# An antibody Fv against a Chryseobacterium response regulator

The target, a LytR/AlgR family response regulator transcription factor from Chryseobacterium, or possibly one domain of it: MNRKVFIQEIVYFESRGNDVKMVLASSESIISKSTITDVEALLSGKNFVRIHRSFIINAQFVTAFNSNEVLLGIHHIPVGRSYKNEFNAFVTRISKGSVN

The starting Fv: VH: QVQLQQSGGGSVKPGGSLKLSCSASGFTVSSYYMSWVRQTPEKRLEWVASMNMLGVAYYPDTVKGRFTISRDTVKNIVYLQMSSLRSEDTAMYYCVRHGISSSYWGQGTTVTVSS VL: DVLLTQTPLSLPVSLGEQASISCRSSQSLEYENGNTLLEWYLQKPGQSPKLLIYKTSNRASGVPDRFSGSGSGTDFTLKISRVEAEDLGIYYCFQNEVRHSTFGGGTKLEIK

Co-folded model of the target and the binder:
Amino acid sequence: MNRKVFIQEIVYFESRGNDVKMVLASSESIISKSTITDVEALLSGKNFVRIHRSFIINAQFVTAFNSNEVLLGIHHIPVGRSYKNEFNAFVTRISKGSVN
Amino acid sequence: QVQLQQSGGGSVKPGGSLKLSCSASGFTVSSYYMSWVRQTPEKRLEWVASMNMLGVAYYPDTVKGRFTISRDTVKNIVYLQMSSLRSEDTAMYYCVRHGISSSYWGQGTTVTVSS
Amino acid sequence: DVLLTQTPLSLPVSLGEQASISCRSSQSLEYENGNTLLEWYLQKPGQSPKLLIYKTSNRASGVPDRFSGSGSGTDFTLKISRVEAEDLGIYYCFQNEVRHSTFGGGTKLEIK
Repeated sequence: MNRKVFIQEIVYFESRGNDVKMVLASSESIISKSTITDVEALLSGKNFVRIHRSFIINAQFVTAFNSNEVLLGIHHIPVGRSYKNEFNAFVTRISKGSVN
Repeated sequence: QVQLQQSGGGSVKPGGSLKLSCSASGFTVSSYYMSWVRQTPEKRLEWVASMNMLGVAYYPDTVKGRFTISRDTVKNIVYLQMSSLRSEDTAMYYCVRHGISSSYWGQGTTVTVSS
Repeated sequence: DVLLTQTPLSLPVSLGEQASISCRSSQSLEYENGNTLLEWYLQKPGQSPKLLIYKTSNRASGVPDRFSGSGSGTDFTLKISRVEAEDLGIYYCFQNEVRHSTFGGGTKLEIK
């Protein structure tokens, strides 16, 4: 990949084996050679959360959610059963840290 | 019981400003995608502002630079600051909490912009 | 930006008749798993809009089964199998693309 991608353009990551698919706000998709676990570590401390064995989402794009699923505008991403507690903790942390 | 109670509307001359308030109960405003939607006298619904869980705001070009969505997570209130108002901003303004299988709307607040 | 075009603008019907309302988007609303995130709202006289249909075809809680939504891609339809007086009002389709949300122009359902 020879294009600069700003992190705020990335809506979510999807695992593709030894590759990840990056879905951008422009509707573009970019394949990068990396594992989803390595991407998760790289994004530590940012507004991304792994909500499924195959998905990392950018909280900036969340438009609705419940315990089973997250909507990122037109994108629908499931919450994996082993990720529900982590997702709930993330939502709680974001809510408490937001003061205007 | 989820409720959205709106206030702050009224009449103002072109070029004027108003600040609308939306007091939420039964949920925390910072946990949801919140928006302002207006209904014109012609009964068109128009999205005019939204704020995500992180506090990032979005606006259509028609109001960008004139309207500002904000929130107070302690008081649990969402605001719409409107400035440089024009006659075409005359509408009923609704505060909206979005969800997957549900949507909650405030009672609406009338804004009238006329000479 | 996604534009939603509703037809017809006014829909006179007799009680007990079927009604059908169309919403067309300027861009496809499909995503990877085939689900489409179009919503329908009903605004009854003197009330705020209320969610009727979500994810194209799912009825919100308390919505009678005479209401059904369908469609995919760019073409969506709301049907009322037997119109009742309480169904009068203005119907709107809606989509939410994170940075820009859009309503259709509305369809007024009225009795002949």

The site centres on the target's strand residues Thr63 to Asn66 and Glu69 to His76, with helices alongside that carry Gln60, Phe61, Val91, Ile94 and Ser95. The heavy chain covers Gln60 through Ser95 in several patches: heavy Met53 and Leu54 both lie against target Ile94, heavy Tyr33 sits on target Thr63, and heavy Ile100 spans the strands. The light chain meets target Phe61, Glu69 and the stretch around His76.

Numbering is sequential along each chain, and residues not marked heavy or light belong to the target. All the structures and outcomes here are computed rather than measured, so real binding may differ. Each variant is built on the incumbent, the best design so far, and compared with it.

## The CDR-H1, CDR-H2 and CDR-L1 contacts

With heavy Asn52 to Thr and light Tyr31 to Asp, predicted binding goes up. Heavy Thr52 stays against Gln60 but lacks the asparagine's hydrogen bond to that residue's backbone. Light Tyr31 lies across Ile74, His75 and His76 and hydrogen bonds to His76, whereas the aspartate gives up the packing and bonds to the His76 backbone. Elsewhere, heavy Tyr32 settles onto Phe65. A short polar group may suit an exposed strand backbone, but either replacement could be responsible. Both are carried forward.

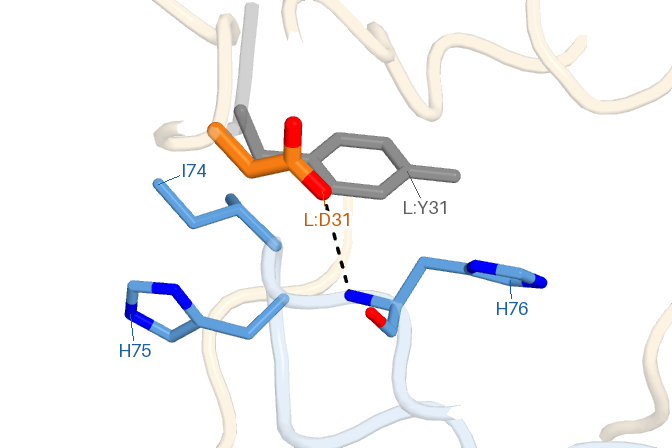
Light Tyr31 to Asp beside Ile74, His75 and His76, with the old side chain gray, the new one orange and the target's residues blue. Only one of the repeated predictions is pictured each time, with dashes for its possible hydrogen bonds; the text goes by what most predictions agree on, which may be fewer bonds.

When heavy Ser31 to Leu and heavy Leu54 to Gln are both present, the Fv's hold is expected to loosen greatly. In the incumbent, the serine only grazes Phe65, Val91 and Ser95, while heavy Leu54 nestles among Asn47, Ala59, Gln60 and Ile94. The variant cannot be placed reliably on the target, so there are no new contacts to read. Crowding at the first position and an amide in a partly nonpolar recess at the second are both plausible causes.

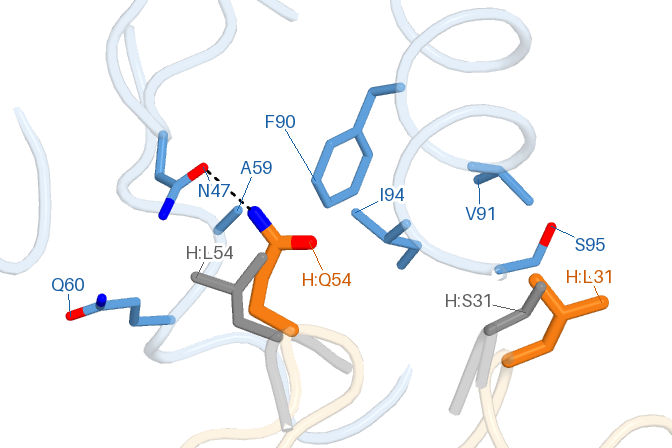
Heavy Leu54 to Gln and heavy Ser31 to Leu, with target Asn47, Ala59, Gln60, Val91, Ile94 and Ser95.

The variant with heavy Ser31 to Phe and heavy Tyr33 to Arg shows diminished binding in the prediction. The phenylalanine presses on Val91, Thr92 and Ser95, and the arginine takes over the tyrosine's place on Thr63. Meanwhile heavy Ser30 loses its bond to the Ser95 backbone, heavy Tyr32 leaves Phe65 and heavy Thr52 leaves Gln60. The new side chains seem to be accommodated at their neighbours' expense, and the incumbent stands.

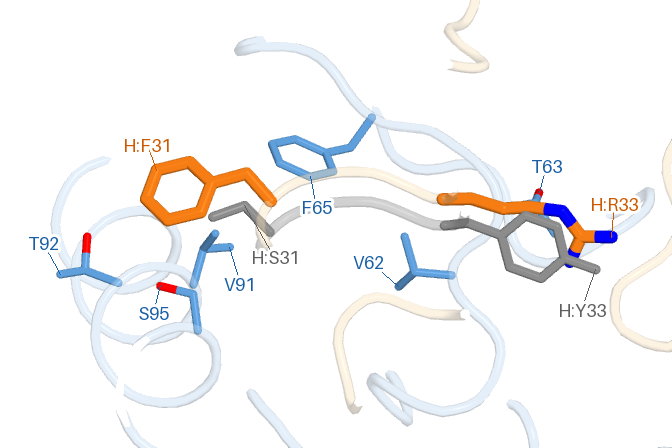
Heavy Ser31 to Phe and heavy Tyr33 to Arg, with target Thr63, Phe65, Val91, Thr92 and Ser95.

With heavy Ser30 to Gln and light Asp31 to Gly, modelled binding holds steady. The glutamine keeps the bond to the Ser95 backbone and reaches Ser98, though heavy-chain contacts with Phe65 and Val91 and a hydrogen bond to Ser98 lapse. Glycine drops the aspartate's bond to the His76 backbone, but light Asn33 picks it up and light Asn35 also bonds to His76. The loop apparently has more than one way to satisfy this histidine. Neither replacement is kept.

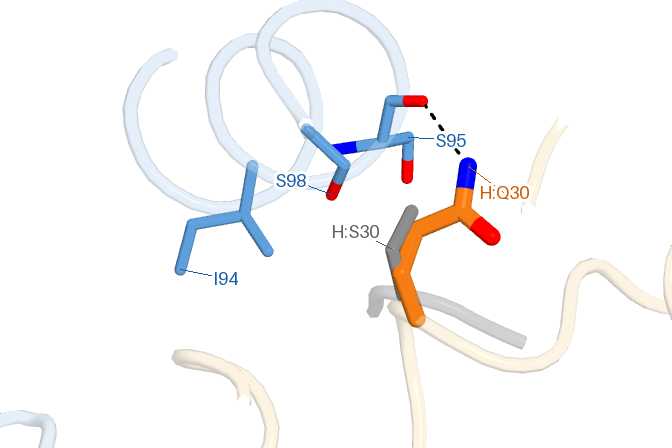
Heavy Ser30 to Gln next to target Ile94, Ser95 and Ser98.

## Around target Thr63 and Gln60

Heavy Tyr33 to Ala with light Lys55 to Leu, set against the target, gives a large predicted loss in affinity. This removes both the ring resting on Thr63 and the positive charge paired with Glu69, and no dependable arrangement of the complex emerges. Alanine offers little packing surface and leucine cannot make a salt bridge, so either could account for the loss.

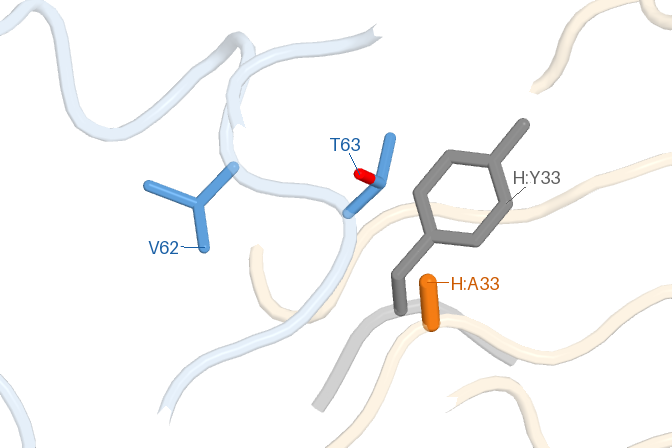
Heavy Tyr33 to Ala beside target Val62 and Thr63.

For light Asn96 to Gln and light Glu97 to Gln, the prediction is that binding is up. Light Gln96 rests on Thr63 as the asparagine does, and light residue 97 remains on the fringe near Gly73, now uncharged and also brushing Thr63 and Ile74. Their neighbour, light Val98, trades Thr63 for Ala25. A small resettling of CDR-L3 may be the benefit, though the contacts give no firm explanation. This variant becomes the incumbent.

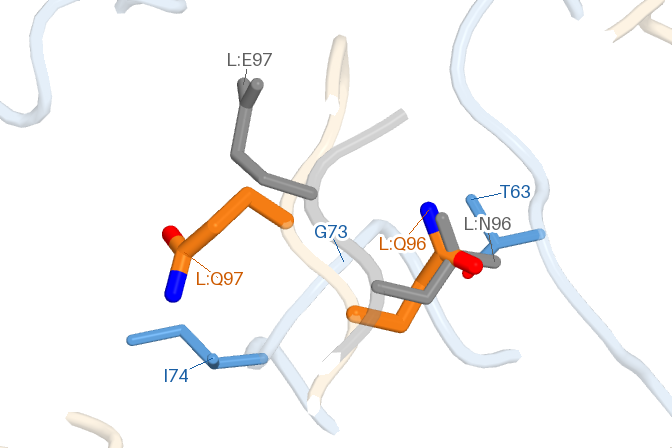
Light Asn96 to Gln and light Glu97 to Gln, with target Thr63, Gly73 and Ile74.

With heavy Leu54 to Phe alone, computed binding goes down. The ring keeps the leucine's partners, Asn47, Ala59, Gln60 and Ile94, and adds Phe90, but heavy Tyr58 loses its hydrogen bond to Gln60. Both side chains are hydrophobic, so I read this as a matter of shape, with branched leucine fitting the recess better than a broad, flat ring.

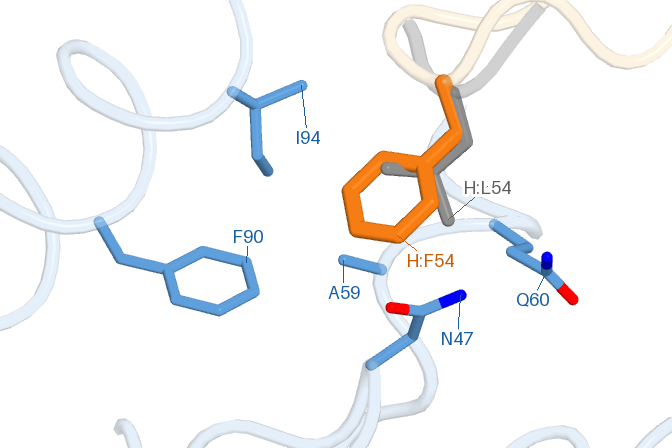
Heavy Leu54 to Phe among target Asn47, Ala59, Gln60, Phe90 and Ile94.

Given heavy Tyr33 to Ala and heavy Val56 to Leu, the hold on the target is predicted to loosen sharply. The alanine still touches Thr63, the leucine extends from Gln60 to Phe61, and CDR-H2 gains hydrogen bonds to the target backbone. Against that, heavy Tyr58 lets go of Gln60, light Asp31 of the His76 backbone and light Gln96 of Thr63. Both variants carrying heavy Ala33 fare badly, which casts suspicion on the missing bulk, although neither isolates it.

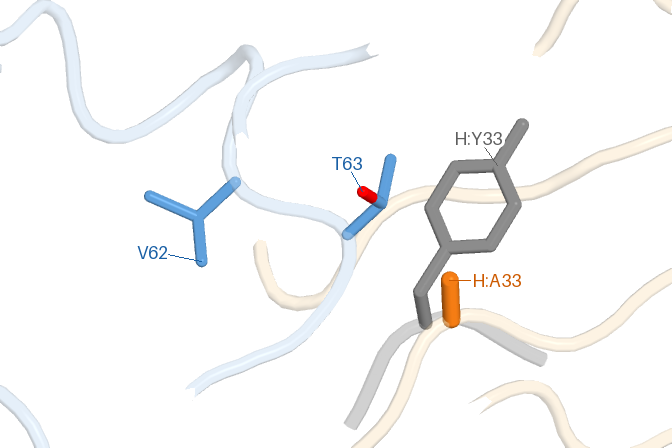
Heavy Tyr33 to Ala, shown with target Val62 and Thr63.

## The CDR1 loops of both chains

In the variant with light Glu32 to Asp, predicted binding is preserved. In this incumbent the glutamate only skims Tyr12, Lys21 and Val23. The aspartate hydrogen bonds to Tyr12 and forms a salt bridge with Lys21, but also sits close to the like charge of Glu14. Attraction and repulsion may cancel on this mixed patch, and the glutamate stays.

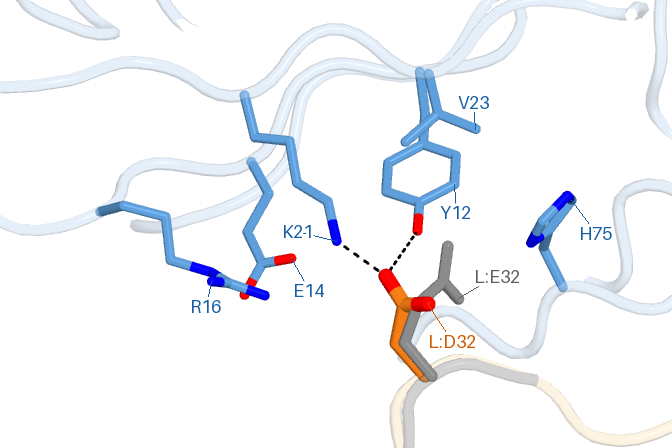
Light Glu32 to Asp facing target Tyr12, Glu14, Arg16, Lys21 and Val23.

With heavy Tyr33 to Leu and light Asn35 to Thr, binding is expected to hold steady. Leucine takes the ring's place on Thr63, suggesting that a sizeable aliphatic group can serve there. The threonine gives up the asparagine's hydrogen bond and most of its contact with His76. Further off, the heavy framework loses its bonds to Ser98, while heavy Thr28 meets Ser95 and light Val98 meets Leu72, perhaps in compensation. The incumbent is unchanged.

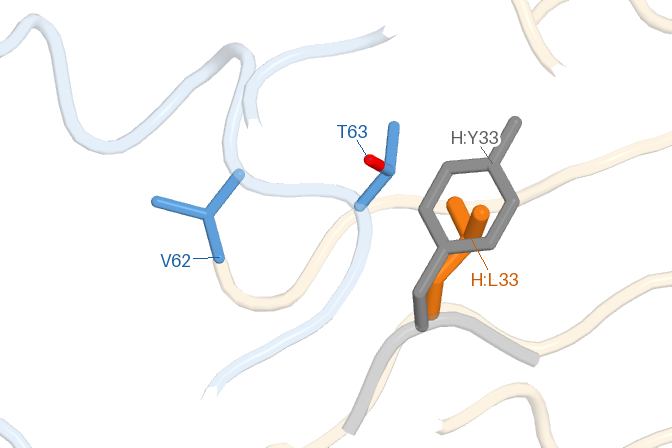
Heavy Tyr33 to Leu against target Val62 and Thr63.

Heavy Ser31 to Phe, now on its own, gives a large loss in computed affinity. The incumbent's serine hydrogen bonds to Ser95. The ring exchanges that bond for packing on Val91, Thr92 and Ser95, and heavy Thr73 loses its bond to the Ser98 backbone. Here the cost belongs to a single replacement, and the likely reason is that CDR-H1 runs too close to this helix to house a ring comfortably.

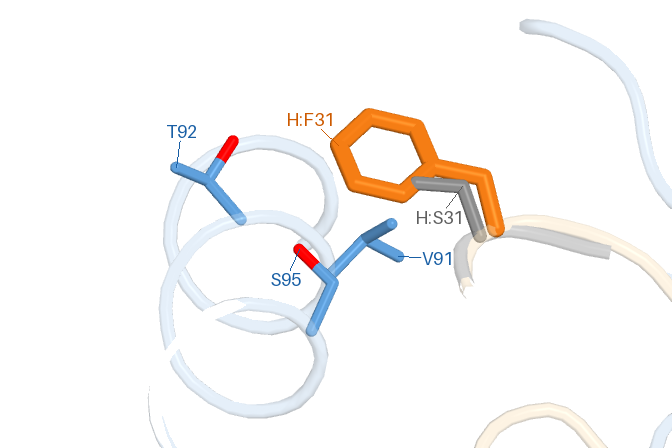
Heavy Ser31 to Phe against target Val91, Thr92 and Ser95.

The call for heavy Ser31 to Thr with light Asn35 to Leu is that predicted binding is flat. Each exchanges a hydrogen bond for plain packing, the threonine on Val91 and Ser95 and the leucine on His76. Heavy Ser30 and heavy Thr73 also lose their bonds to the target backbone. Since similar bonds go missing here as with phenylalanine, size looks the better explanation for the ring's cost. Neither replacement is adopted.

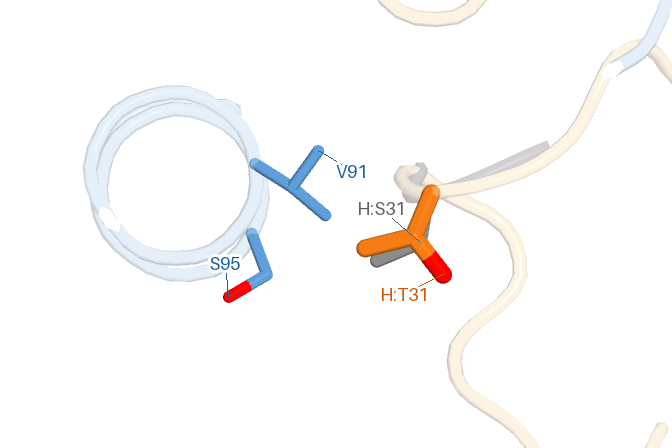
Heavy Ser31 to Thr beside target Val91 and Ser95.

With light Leu37 to Ala, modelled binding goes up. The leucine leans on Leu71, whereas the alanine scarcely reaches Leu71 or His76, and nothing new forms elsewhere. The contacts do not explain the gain, though a smaller side chain could ease crowding between CDR-L1 and the strands. The alanine joins the incumbent.

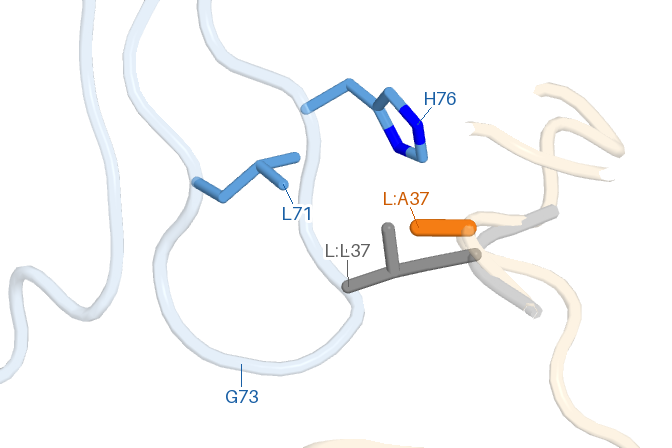
Light Leu37 to Ala near target Leu71, Gly73 and His76.

## Around target Phe61, Thr63 and Glu69

Once light Arg99 to Leu is present, the Fv's hold is predicted to loosen. The arginine forms a salt bridge with Glu9 and lies against Phe61, while the leucine finds no lasting partner on the target. The cost could come from losing those contacts or from introducing a hydrophobic side chain with nothing to cover it, and this variant alone cannot say which.

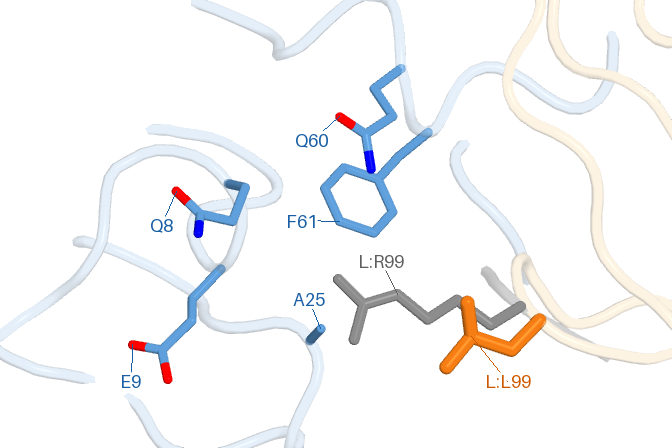
Light Arg99 to Leu, with target Gln8, Glu9, Ala25, Gln60 and Phe61.

Combining light Glu30 to Val with light Lys55 to Tyr leaves computed binding diminished. Light residue 30 only brushes Ile74 in either form. The tyrosine replaces the lysine's salt bridge to Glu69 with a hydrogen bond and spreads over Glu69, Leu71 and His76, while heavy Met53 slips off Phe65 and light Val98 off Val11. The added packing may be poor compensation for the charge pair, although a contribution from light Val30 cannot be excluded. The incumbent stays.

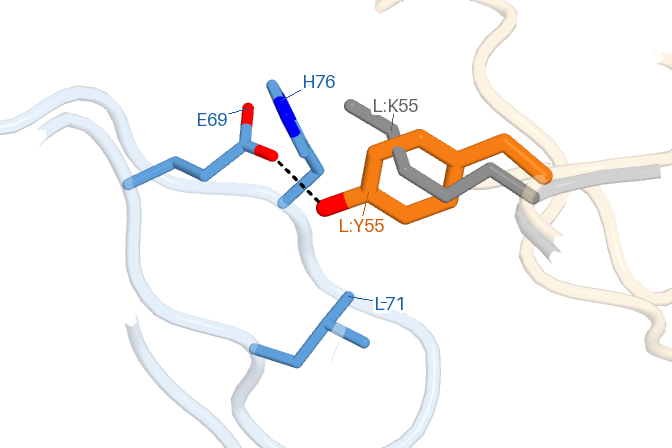
Light Lys55 to Tyr beside target Glu69, Leu71 and His76.

With light Val98 to Ile, predicted binding holds steady. The valine touches Val11, Ala25, Phe61 and Leu72, and the isoleucine, despite being larger, keeps only Ala25 and Phe61. This nonpolar patch seems to accept either branched side chain without rewarding the extra carbon, so the valine remains.

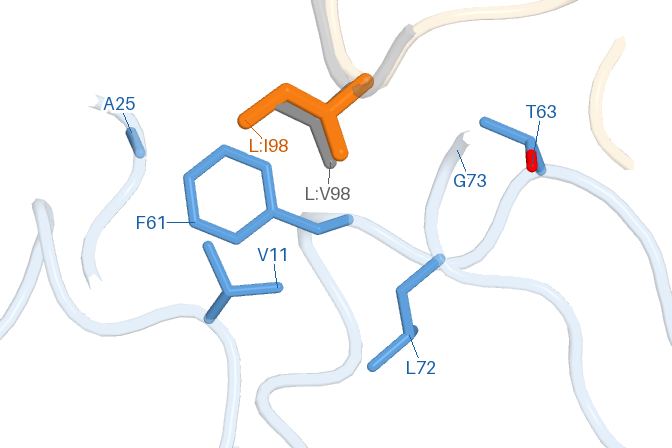
Light Val98 to Ile among target Val11, Ala25, Phe61 and Leu72.

Heavy Tyr33 to Phe brings essentially no change in expected affinity. Either ring lies on Thr63, so the hydroxyl appears dispensable. Taken with the leucine and alanine variants, this points to bulk as what the position supplies. The incumbent keeps its tyrosine.

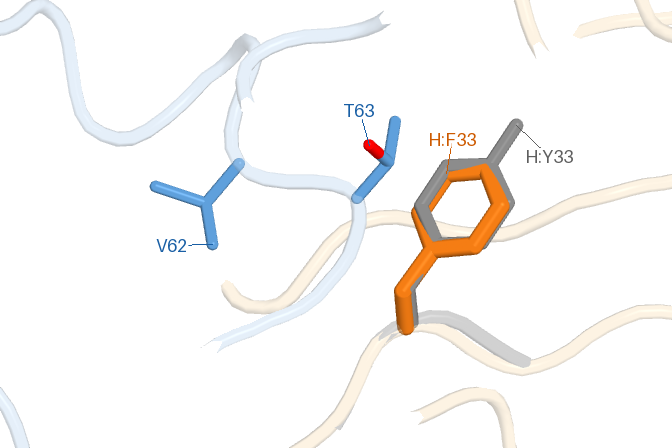
Heavy Tyr33 to Phe over target Val62 and Thr63.

For light Arg99 to Ser, the prediction is flat binding, and the incumbent stands. Like leucine, serine forfeits the Glu9 salt bridge and the Phe61 contact and makes no stable contact of its own. Those interactions therefore seem unnecessary, and leucine's penalty more probably reflects its own hydrophobicity or shape at a position that accepts polar residues.

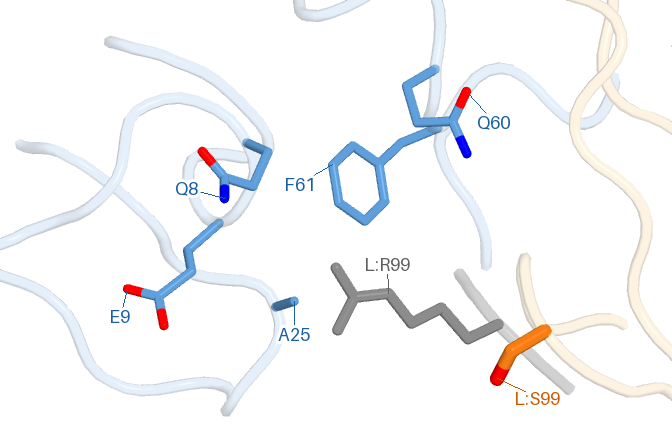
Light Arg99 to Ser, with target Gln8, Glu9, Ala25, Gln60 and Phe61.

## The whole interface

The best design is predicted to bind far better than the start. It carries heavy Asn52 to Thr, light Tyr31 to Asp, light Leu37 to Ala, light Asn96 to Gln and light Glu97 to Gln, and its interface is modelled with confidence.

Its sequence: VH: QVQLQQSGGGSVKPGGSLKLSCSASGFTVSSYYMSWVRQTPEKRLEWVASMTMLGVAYYPDTVKGRFTISRDTVKNIVYLQMSSLRSEDTAMYYCVRHGISSSYWGQGTTVTVSS VL: DVLLTQTPLSLPVSLGEQASISCRSSQSLEDENGNTALEWYLQKPGQSPKLLIYKTSNRASGVPDRFSGSGSGTDFTLKISRVEAEDLGIYYCFQQQVRHSTFGGGTKLEIK

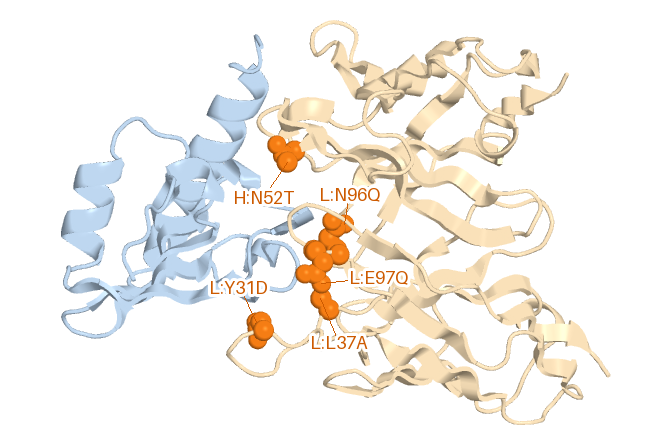
The whole final complex, with the target pale blue, the Fv pale orange and the side chains that differ from the start as orange spheres.

The predictions favor a hydrophobic centre supplied by the heavy chain. That means leucine at heavy 54 for the recess by Ala59 and Ile94, and a substantial side chain at heavy 33 over Thr63, where tyrosine, phenylalanine and apparently leucine serve. Heavy Met53 and heavy Ile100 both cover Phe65 and its surroundings, though neither is varied. Heavy 31 is best kept small, as serine or threonine, beside the Ser95 helix.

On the light chain, the predictions favor alanine at 37, valine or isoleucine at 98, a polar residue at 99 and probably lysine at 55 opposite Glu69, with CDR-L1 offering His76 a hydrogen bond. Heavy Thr52 with light Asp31, and light Gln96 with light Gln97, are supported only as pairs.

They disfavor phenylalanine at heavy 31 or 54, leucine at light 99 and, less certainly, alanine at heavy 33 or loss of the charge at light 55. At this site a larger side chain often touches more of the target while displacing a neighbour, so added contact alone is a poor guide to predicted binding.